Engineer: The target is a DUF3562 domain-containing protein from Syntrophus.

Target sequence: MEPLKLGEETERKKHQQSIEDLCRLLEMPMEKISAAYAQELEMMRHTAKIKEFLPILVSRKVKSFLRRP

Starting nanobody: QVQLQQSGGGLVQAGGSLRLSCAASGRTLSGYVVGWFRQAPGKEREFVGGIIWDDGATTYADSVRGRFTISRDDAKATVYLQMNSLKPEDTAVYYCATFDPEGLLQRSPDDYIWGQGTQVTVSS

Folding the sequences together gives this model.
């Protein structure tokens, strides 16, 4: 069994928490939020200098895309 | 041009608390991010936590989550780092830095505006 990489699990949990928070905020299905989030995260993760900000940055972008009048 | 002045460090016993301050002069922090970093002897500088000034959103490194809290005071253009439940491994020189949001994605940390640093020492 491979050792668990604690930092990666913690990062994954933070993104999952952000997705859940967005679902509540936007009142949208988990499936739709998760898909938009994953797409934006993939676009940002390769350039982020401070990865601890990624949940905030991705959440802002997803919120901007999906919060339409 | 913004300049950052730090204060609030010192010596404290394990389990104690300290509050660090990072005050901007020359301009407001509107549109900026403020980050806290620390560097212990013989180690590389590491991110501690940060705040996006305009909306107050914060994030923290896992090693300090639940113990450290970042806040701001608009009128004083100041960011605070409240450090609780301090441990000897928190001993380091603490730096604040500010930068535009592009500094999170593409800008080198060498291009951030850095405060002068303050020593925090946590004894057993």
């Amino acid at each position: 069994m491979e050792p668990l990489k604690l930092g990666e699990e913690t990062e994954r949990k933070k993104h999952q928490q952000s997705i859940e928070d967005l679902c509540r905020l936007l009142e949208m299905p988990m499936e739709k939020i998760s898909a938009a989030y994953a797409q934006e995260l993939e676009m940002m993760r390769h350039t982020a200098k401070i990865k601890e900000f990624l949940p905030i940055l991705v959440s802002r972008k997803v919120k901007s895309f999906l919060r339409r009048p | 041009q913004v300049q950052l002045q730090q204060s609030g460090g010192g010596l404290v016993q394990a389990g104690g608390s300290l509050r660090l301050s990072c005050a901007a002069s020359g301009r407001t922090l509107s549109g900026y991010v403020v980050g806290w970093f620390r560097q212990a002897p013989g180690k590389e500088r590491e991110f501690v936590g940060g705040i996006i000034w305009d909306d107050g959103a914060t994030t923290y490194a896992d090693s300090v989550r639940g113990r450290f809290t970042i806040s701001r005071d608009d009128a004083k253009a100041t960011v605070y780092l409240q450090m609780n439940s301090l441990k000897p491994e928190d001993t380091a020189v603490y730096y604040c830095a500010t930068f535009d949001p592009e500094g999170l994605l593409q800008r080198s940390p060498d291009d951030y505006i850095w405060g002068q640093g303050t020593q925090v020492t946590v004894s057993s």

Analyst: Every structure and binding outcome here is predicted by modelling, not measured.

Engineer: The first step is I52F+T59L, numbering the nanobody sequentially. In CDR2, I52 rests on target F53, while T59 touches target E52, F53 and I56 and hydrogen-bonds to E52's backbone.

Analyst: The pair is computed to be unfavorable, with no reliable pose. Leucine lacks threonine's hydroxyl, which may cost that hydrogen bond.

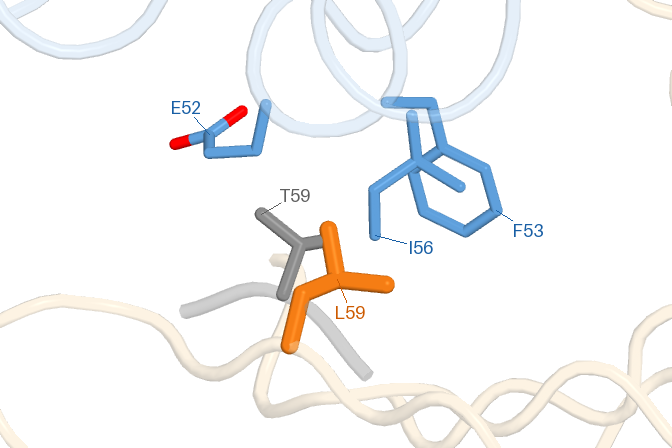
T59L beside target E52, F53 and I56, with the old side chain gray, the new one orange and target residues blue. Dashes in these pictures mark polar contacts in a single prediction; only those that persist from model to model count as bonds in the text.

Engineer: What about L105Y+Q106N in CDR3? L105 lies against target A48 and L57, and Q106 grazes target T47 and K49.

Analyst: This is computed to be favorable and becomes the reference. Y105 keeps only L57, and N106 brushes K49. Binder I52 gains target R60, while binder F37 loses target I50. These contacts don't explain the gain.

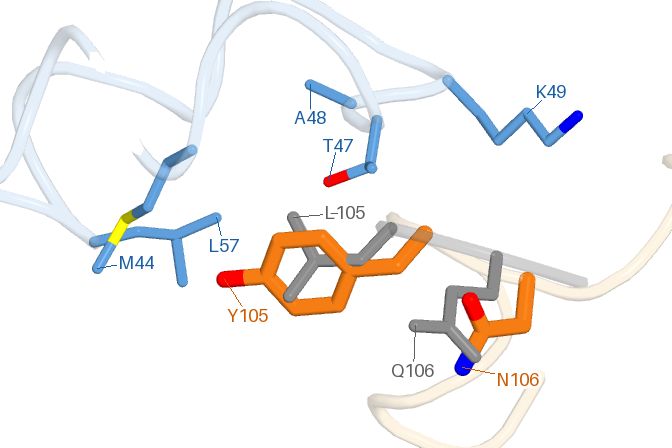
L105Y+Q106N with target M44, T47, A48, K49 and L57.

Engineer: And N106G+Y112F, also in CDR3? Both old residues skim target K49, and Y112 also skims target I50.

Analyst: The computed outcome is strongly unfavorable. Without a dependable pose, the cause is unclear.

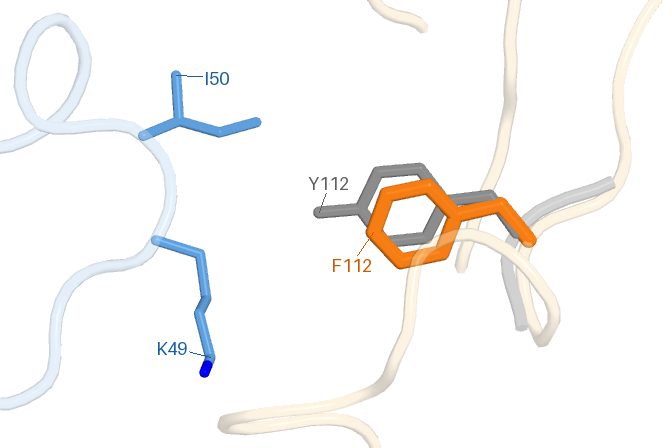
Y112F, overlaid on the earlier pose, near target K49 and I50.

Engineer: Suppose we take Y105L+Y112F. Y105 sits on target L57, and Y112 grazes target K49 and I50.

Analyst: That is computed to be unfavorable. L105 meets target M44 and A48 instead, and F112 has no lasting contact. Losing L57 or the hydroxyl at 112 could contribute.

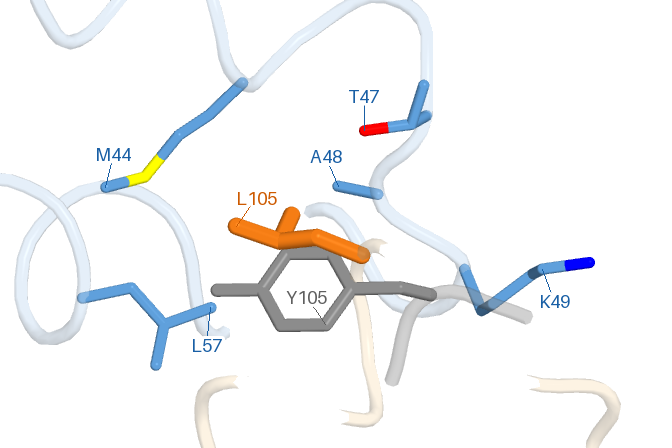
Y105L with target M44, T47, A48, K49 and L57.

Engineer: How does I52F+Y112F fare? I52 touches target F53 and R60, and Y112 still skims target K49 and I50.

Analyst: It is computed to be unfavorable, and its pose is uncertain. Y112F recurs in these setbacks, though never alone.

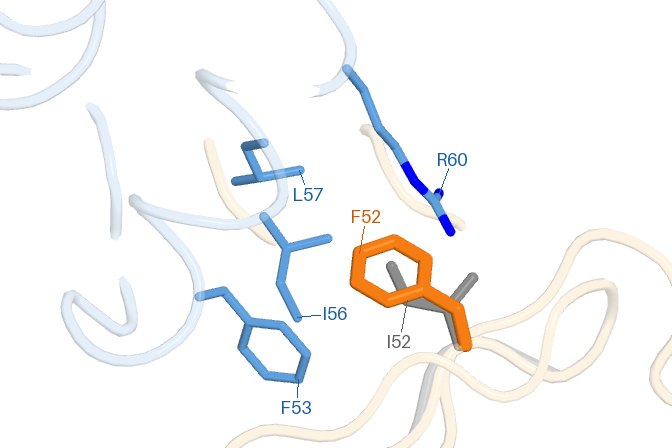
I52F among target F53, I56, L57 and R60.

Engineer: Next is I52F+F99I+P101E+Y105L. I52 touches target F53 and R60. In CDR3, F99 grazes target I50, P101 has no steady partner, and Y105 rests on target L57.

Analyst: The set is computed to be favorable, so it is the new reference. F52 spans target F53, I56, L57 and R60, and E101 forms a salt bridge with R60. L105 touches target M44 and L57, with a backbone hydrogen bond to T47, while I99 has no steady contact. Binder F37 and P109 pick up target I50, which L104 loses along with its bond to target K49. Broader hydrophobic cover and charge pairing plausibly help, but no edit is isolated.

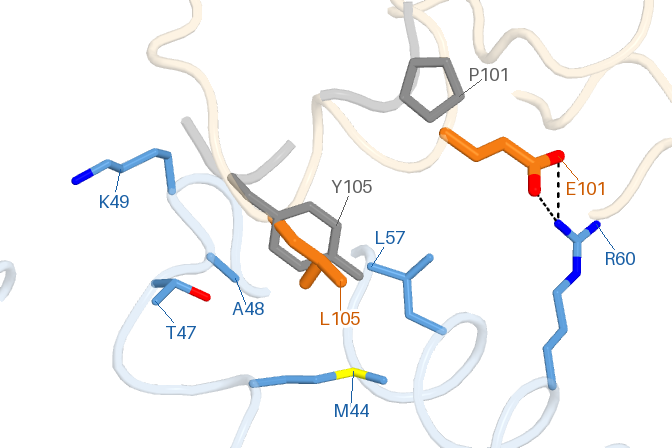
Y105L+P101E with target M44, T47, A48, K49, L57 and R60.

Engineer: What of T58S+D100L? T58 in CDR2 brushes target I56, and D100 in CDR3 has no regular contact.

Analyst: Computed to be favorable, it replaces the reference. The contacts stay the same and offer no explanation.

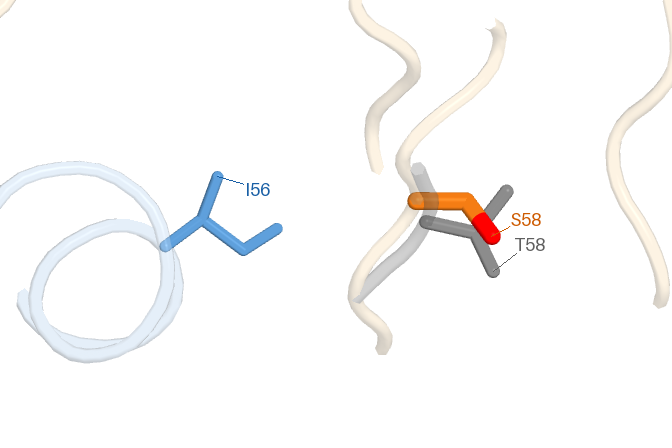
T58S near target I56.

Engineer: Take N106G+Y112F on this background. N106 now has no steady contact, and Y112 leans on target I50.

Analyst: Here the pair is computed to be unfavorable. F112 keeps I50, and G106 grazes target T47 and K49. Binder I99 and L104 gain K49, but P109 loses K49 and I50, possibly a poor trade.

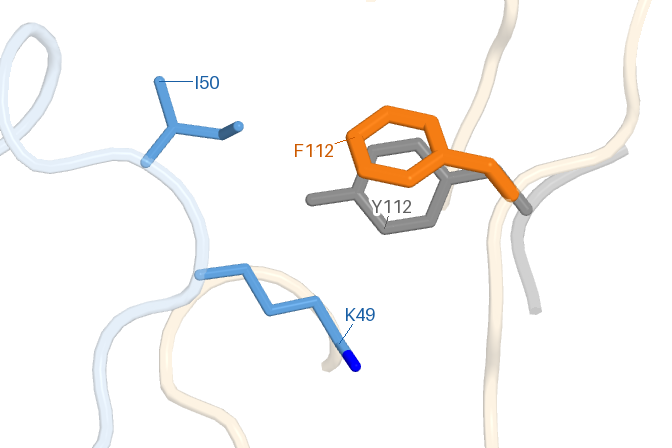
Y112F beside target K49 and I50.

Engineer: And F52I+S58T+Y112F? F52 covers target F53, I56, L57 and R60, S58 skims I56, and Y112 touches target I50.

Analyst: The combination is computed to be very unfavorable, and no trustworthy pose emerges. Isoleucine may cover less than the ring does here.

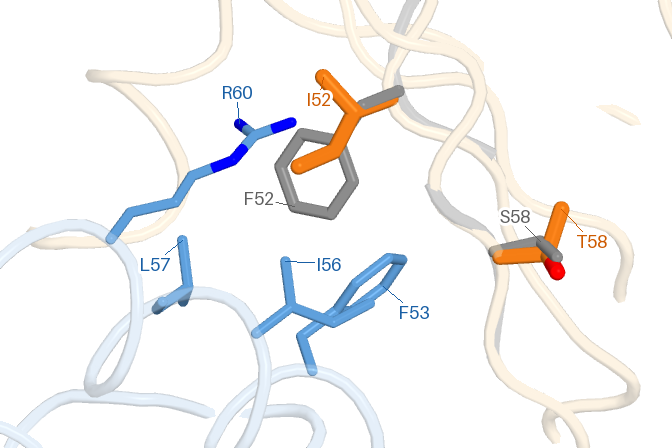
F52I+S58T, overlaid on the earlier pose, with target F53, I56, L57 and R60.

Engineer: Consider S58M+L105T. S58 brushes target I56, while L105 contacts target M44, A48 and L57 and bonds to T47 through backbone.

Analyst: It is computed to be sharply unfavorable. M58 still only brushes I56. T105 keeps T47 and A48 but loses M44 and L57, and binder P109 and Y112 leave target I50. Threonine is probably too short and polar for this hydrophobic patch.

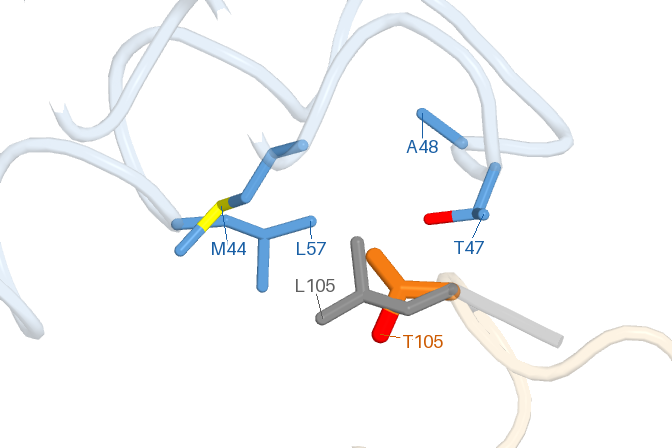
L105T with target M44, T47, A48 and L57.

Engineer: What happens with E102R+G103L+N106G? None of these CDR3 residues steadily touches the target.

Analyst: The trio is computed to be favorable and carries forward as the reference. R102 and L103 make no steady contact, and G106 skims target T47 and K49. Binder L105 now nestles against T47, trading its bond there for a backbone-to-backbone bond with K49, a residue that binder P109 releases. The loop may be seated differently, though N106G also appeared in losing steps.

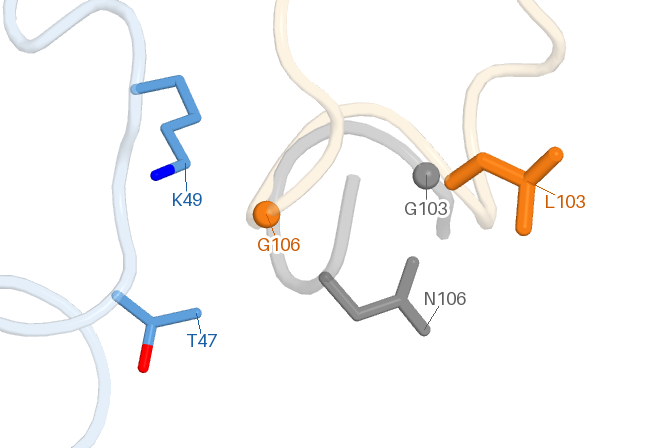
N106G+G103L with target T47 and K49.

Engineer: Now F52I+L105V. F52 covers target F53, I56, L57 and R60. L105 touches target M44, T47, A48 and L57 and bonds to K49.

Analyst: The change is computed to be heavily unfavorable. I52 retains just F53 and R60, and V105 just M44 and A48. Both smaller side chains lose L57, suggesting that reach matters.

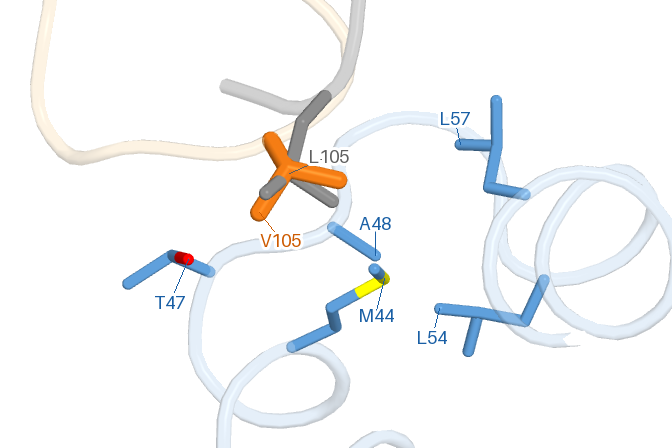
L105V with target M44, T47, A48, L54 and L57.

Engineer: How about D55N+S58P+T59P+L105R? In CDR2, D55 pairs with target R60, S58 grazes target I56, and T59 bonds to target E52's backbone. L105 fills the patch between target M44 and L57.

Analyst: Together they are computed to be strongly unfavorable, with no credible pose. Removing a salt bridge, constraining the backbone with prolines and putting charge on a hydrophobic patch could each hurt.

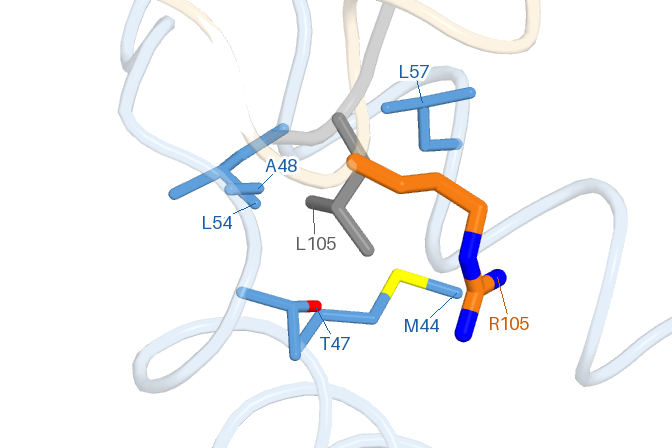
L105R with target M44, T47, A48, L54 and L57.

Engineer: And G106N+P109G in CDR3? G106 skims target T47 and K49, and P109 rests on target I50.

Analyst: By a wide margin, this is computed to be unfavorable. N106 skims the same residues, but G109 loses I50 and binder L105 loses T47. Proline likely supplies both packing and loop rigidity.

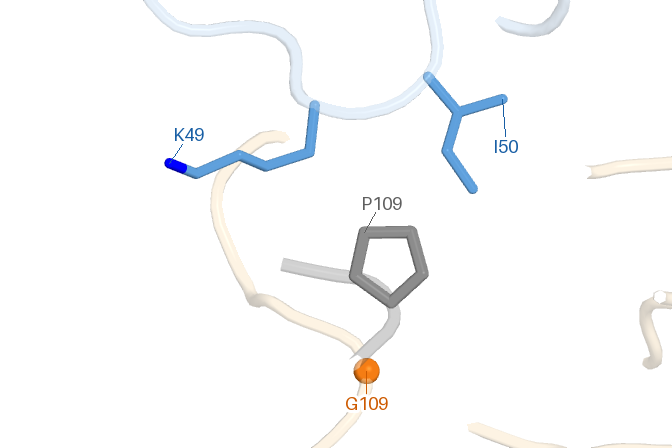
P109G near target K49 and I50.

Engineer: Take F52Y+L104I+L105V+Y112R. F52 and CDR3's L104 share target F53 and L57, with F52 also on I56 and R60. L105 spans target M44 to L57, and Y112 touches target I50.

Analyst: The computed result is markedly unfavorable, and the pose moves. Y52 keeps only R60, and V105 loses L57 and the bond to target K49. I104 takes up that bond and R112 holds I50, but framework F37 and F47 lose I50. New contacts, such as binder R65 with target Q17, apparently don't offset the lost packing.

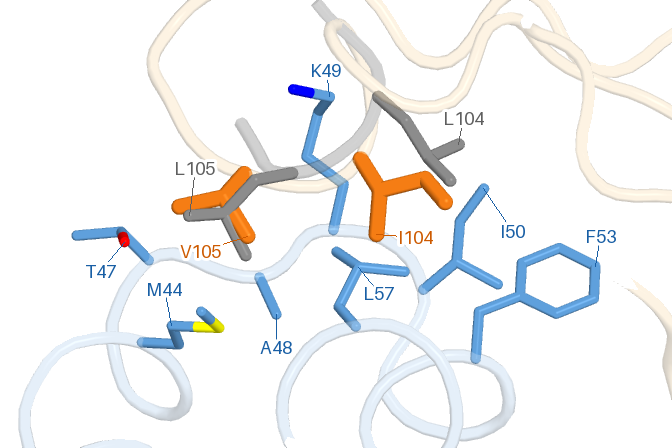
L105V+L104I with target M44, T47, A48, K49, I50, F53 and L57.

Engineer: What does G50D+D55E do? G50 in CDR2 lightly touches target F53, and D55 makes a salt bridge with target R60.

Analyst: It is computed to be very unfavorable, leaving the pose unresolved. E55 keeps its charge, so a carboxylate crowding F53 is a plausible cause, though unconfirmed.

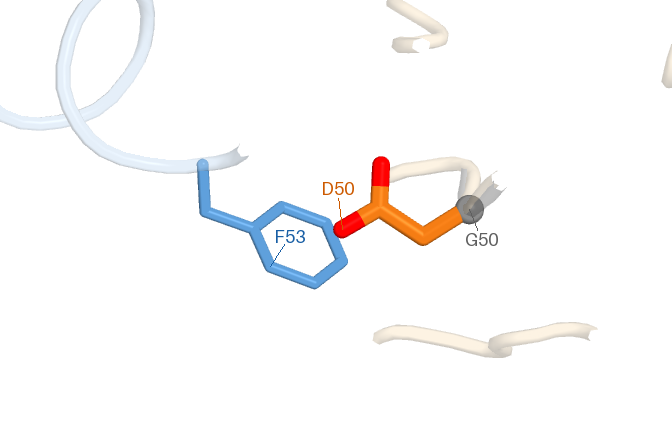
G50D, overlaid on the earlier pose, beside target F53.

Engineer: Then S58R+E101K+P109A? S58 brushes target I56, E101 pairs with target R60, and P109 lies on target I50.

Analyst: That set is computed to be strongly unfavorable. R58 still just brushes I56, while K101 puts positive charge near R60, probably turning attraction into repulsion. Binder A109 and Y112 lose I50, and L105 loses target T47 and K49.

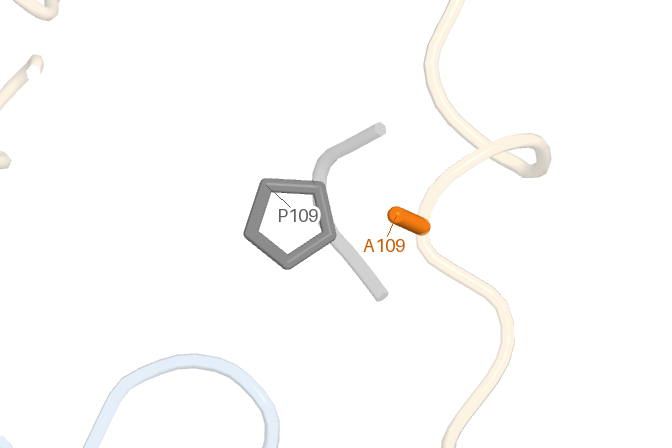
P109A, with the old binder overlaid on the new pose and no target residue close enough to draw.

Engineer: And F52L+L104I+L105F? F52 covers target F53, I56, L57 and R60, and L104 touches F53 and L57. L105 contacts target M44, T47, A48 and L57 and bonds to K49.

Analyst: These are computed to be highly unfavorable, with a displaced pose. L52 loses F53, I104 swaps L57 for target I50, and F105 keeps its packing while the K49 bond passes to I104. Binder F37 and F47 lose I50, and T59 loses its hydrogen bond. Shape seems to matter beyond hydrophobicity.

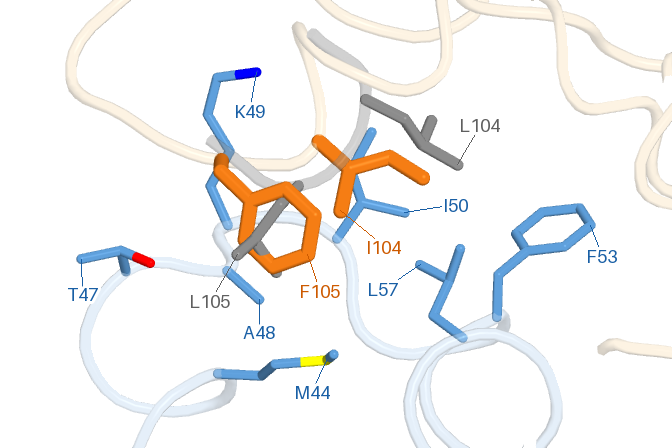
L105F+L104I with target M44, T47, A48, K49, I50, F53 and L57.

Engineer: Which design is best overall?

Analyst: The reference set by E102R+G103L+N106G, computed to be far more favorable than the start and confidently modelled: QVQLQQSGGGLVQAGGSLRLSCAASGRTLSGYVVGWFRQAPGKEREFVGGIFWDDGASTYADSVRGRFTISRDDAKATVYLQMNSLKPEDTAVYYCATILERLLLGRSPDDYIWGQGTQVTVSS

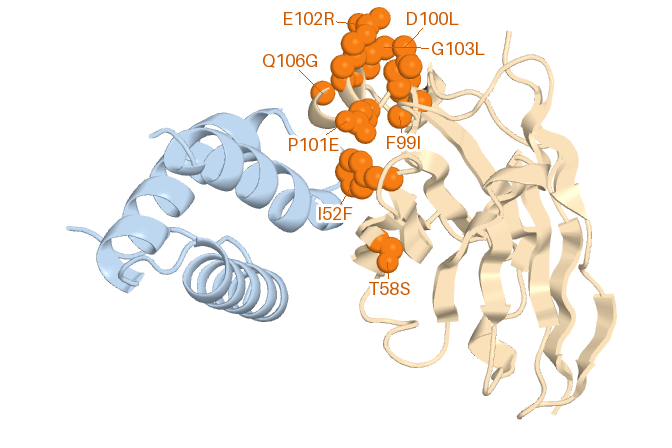
The final complex, target pale blue and binder pale orange, with side chains that differ from the start as orange spheres.

Engineer: So what does this target want?

Analyst: The predictions favor close hydrophobic cover of target F53, I56 and L57, chiefly from an aromatic F52 and leucines at binder 104 and 105, supported by V33, F47 and A57. L105 also reaches target M44, T47 and A48 and bonds to K49's backbone. Binder F37, F47, P109 and Y112 surround target I50.

Around that core, they favor acidic side chains facing basic ones, with binder D55 and E101 at target R60 and D62 at target K14, plus binder T59 bonding to target E52's backbone.

They disfavor smaller side chains at binder 52 in the finished interface, short or charged ones at 105, positive charge at 101, and replacing P109 or Y112. Every step combined edits, so these single-position preferences remain inferences.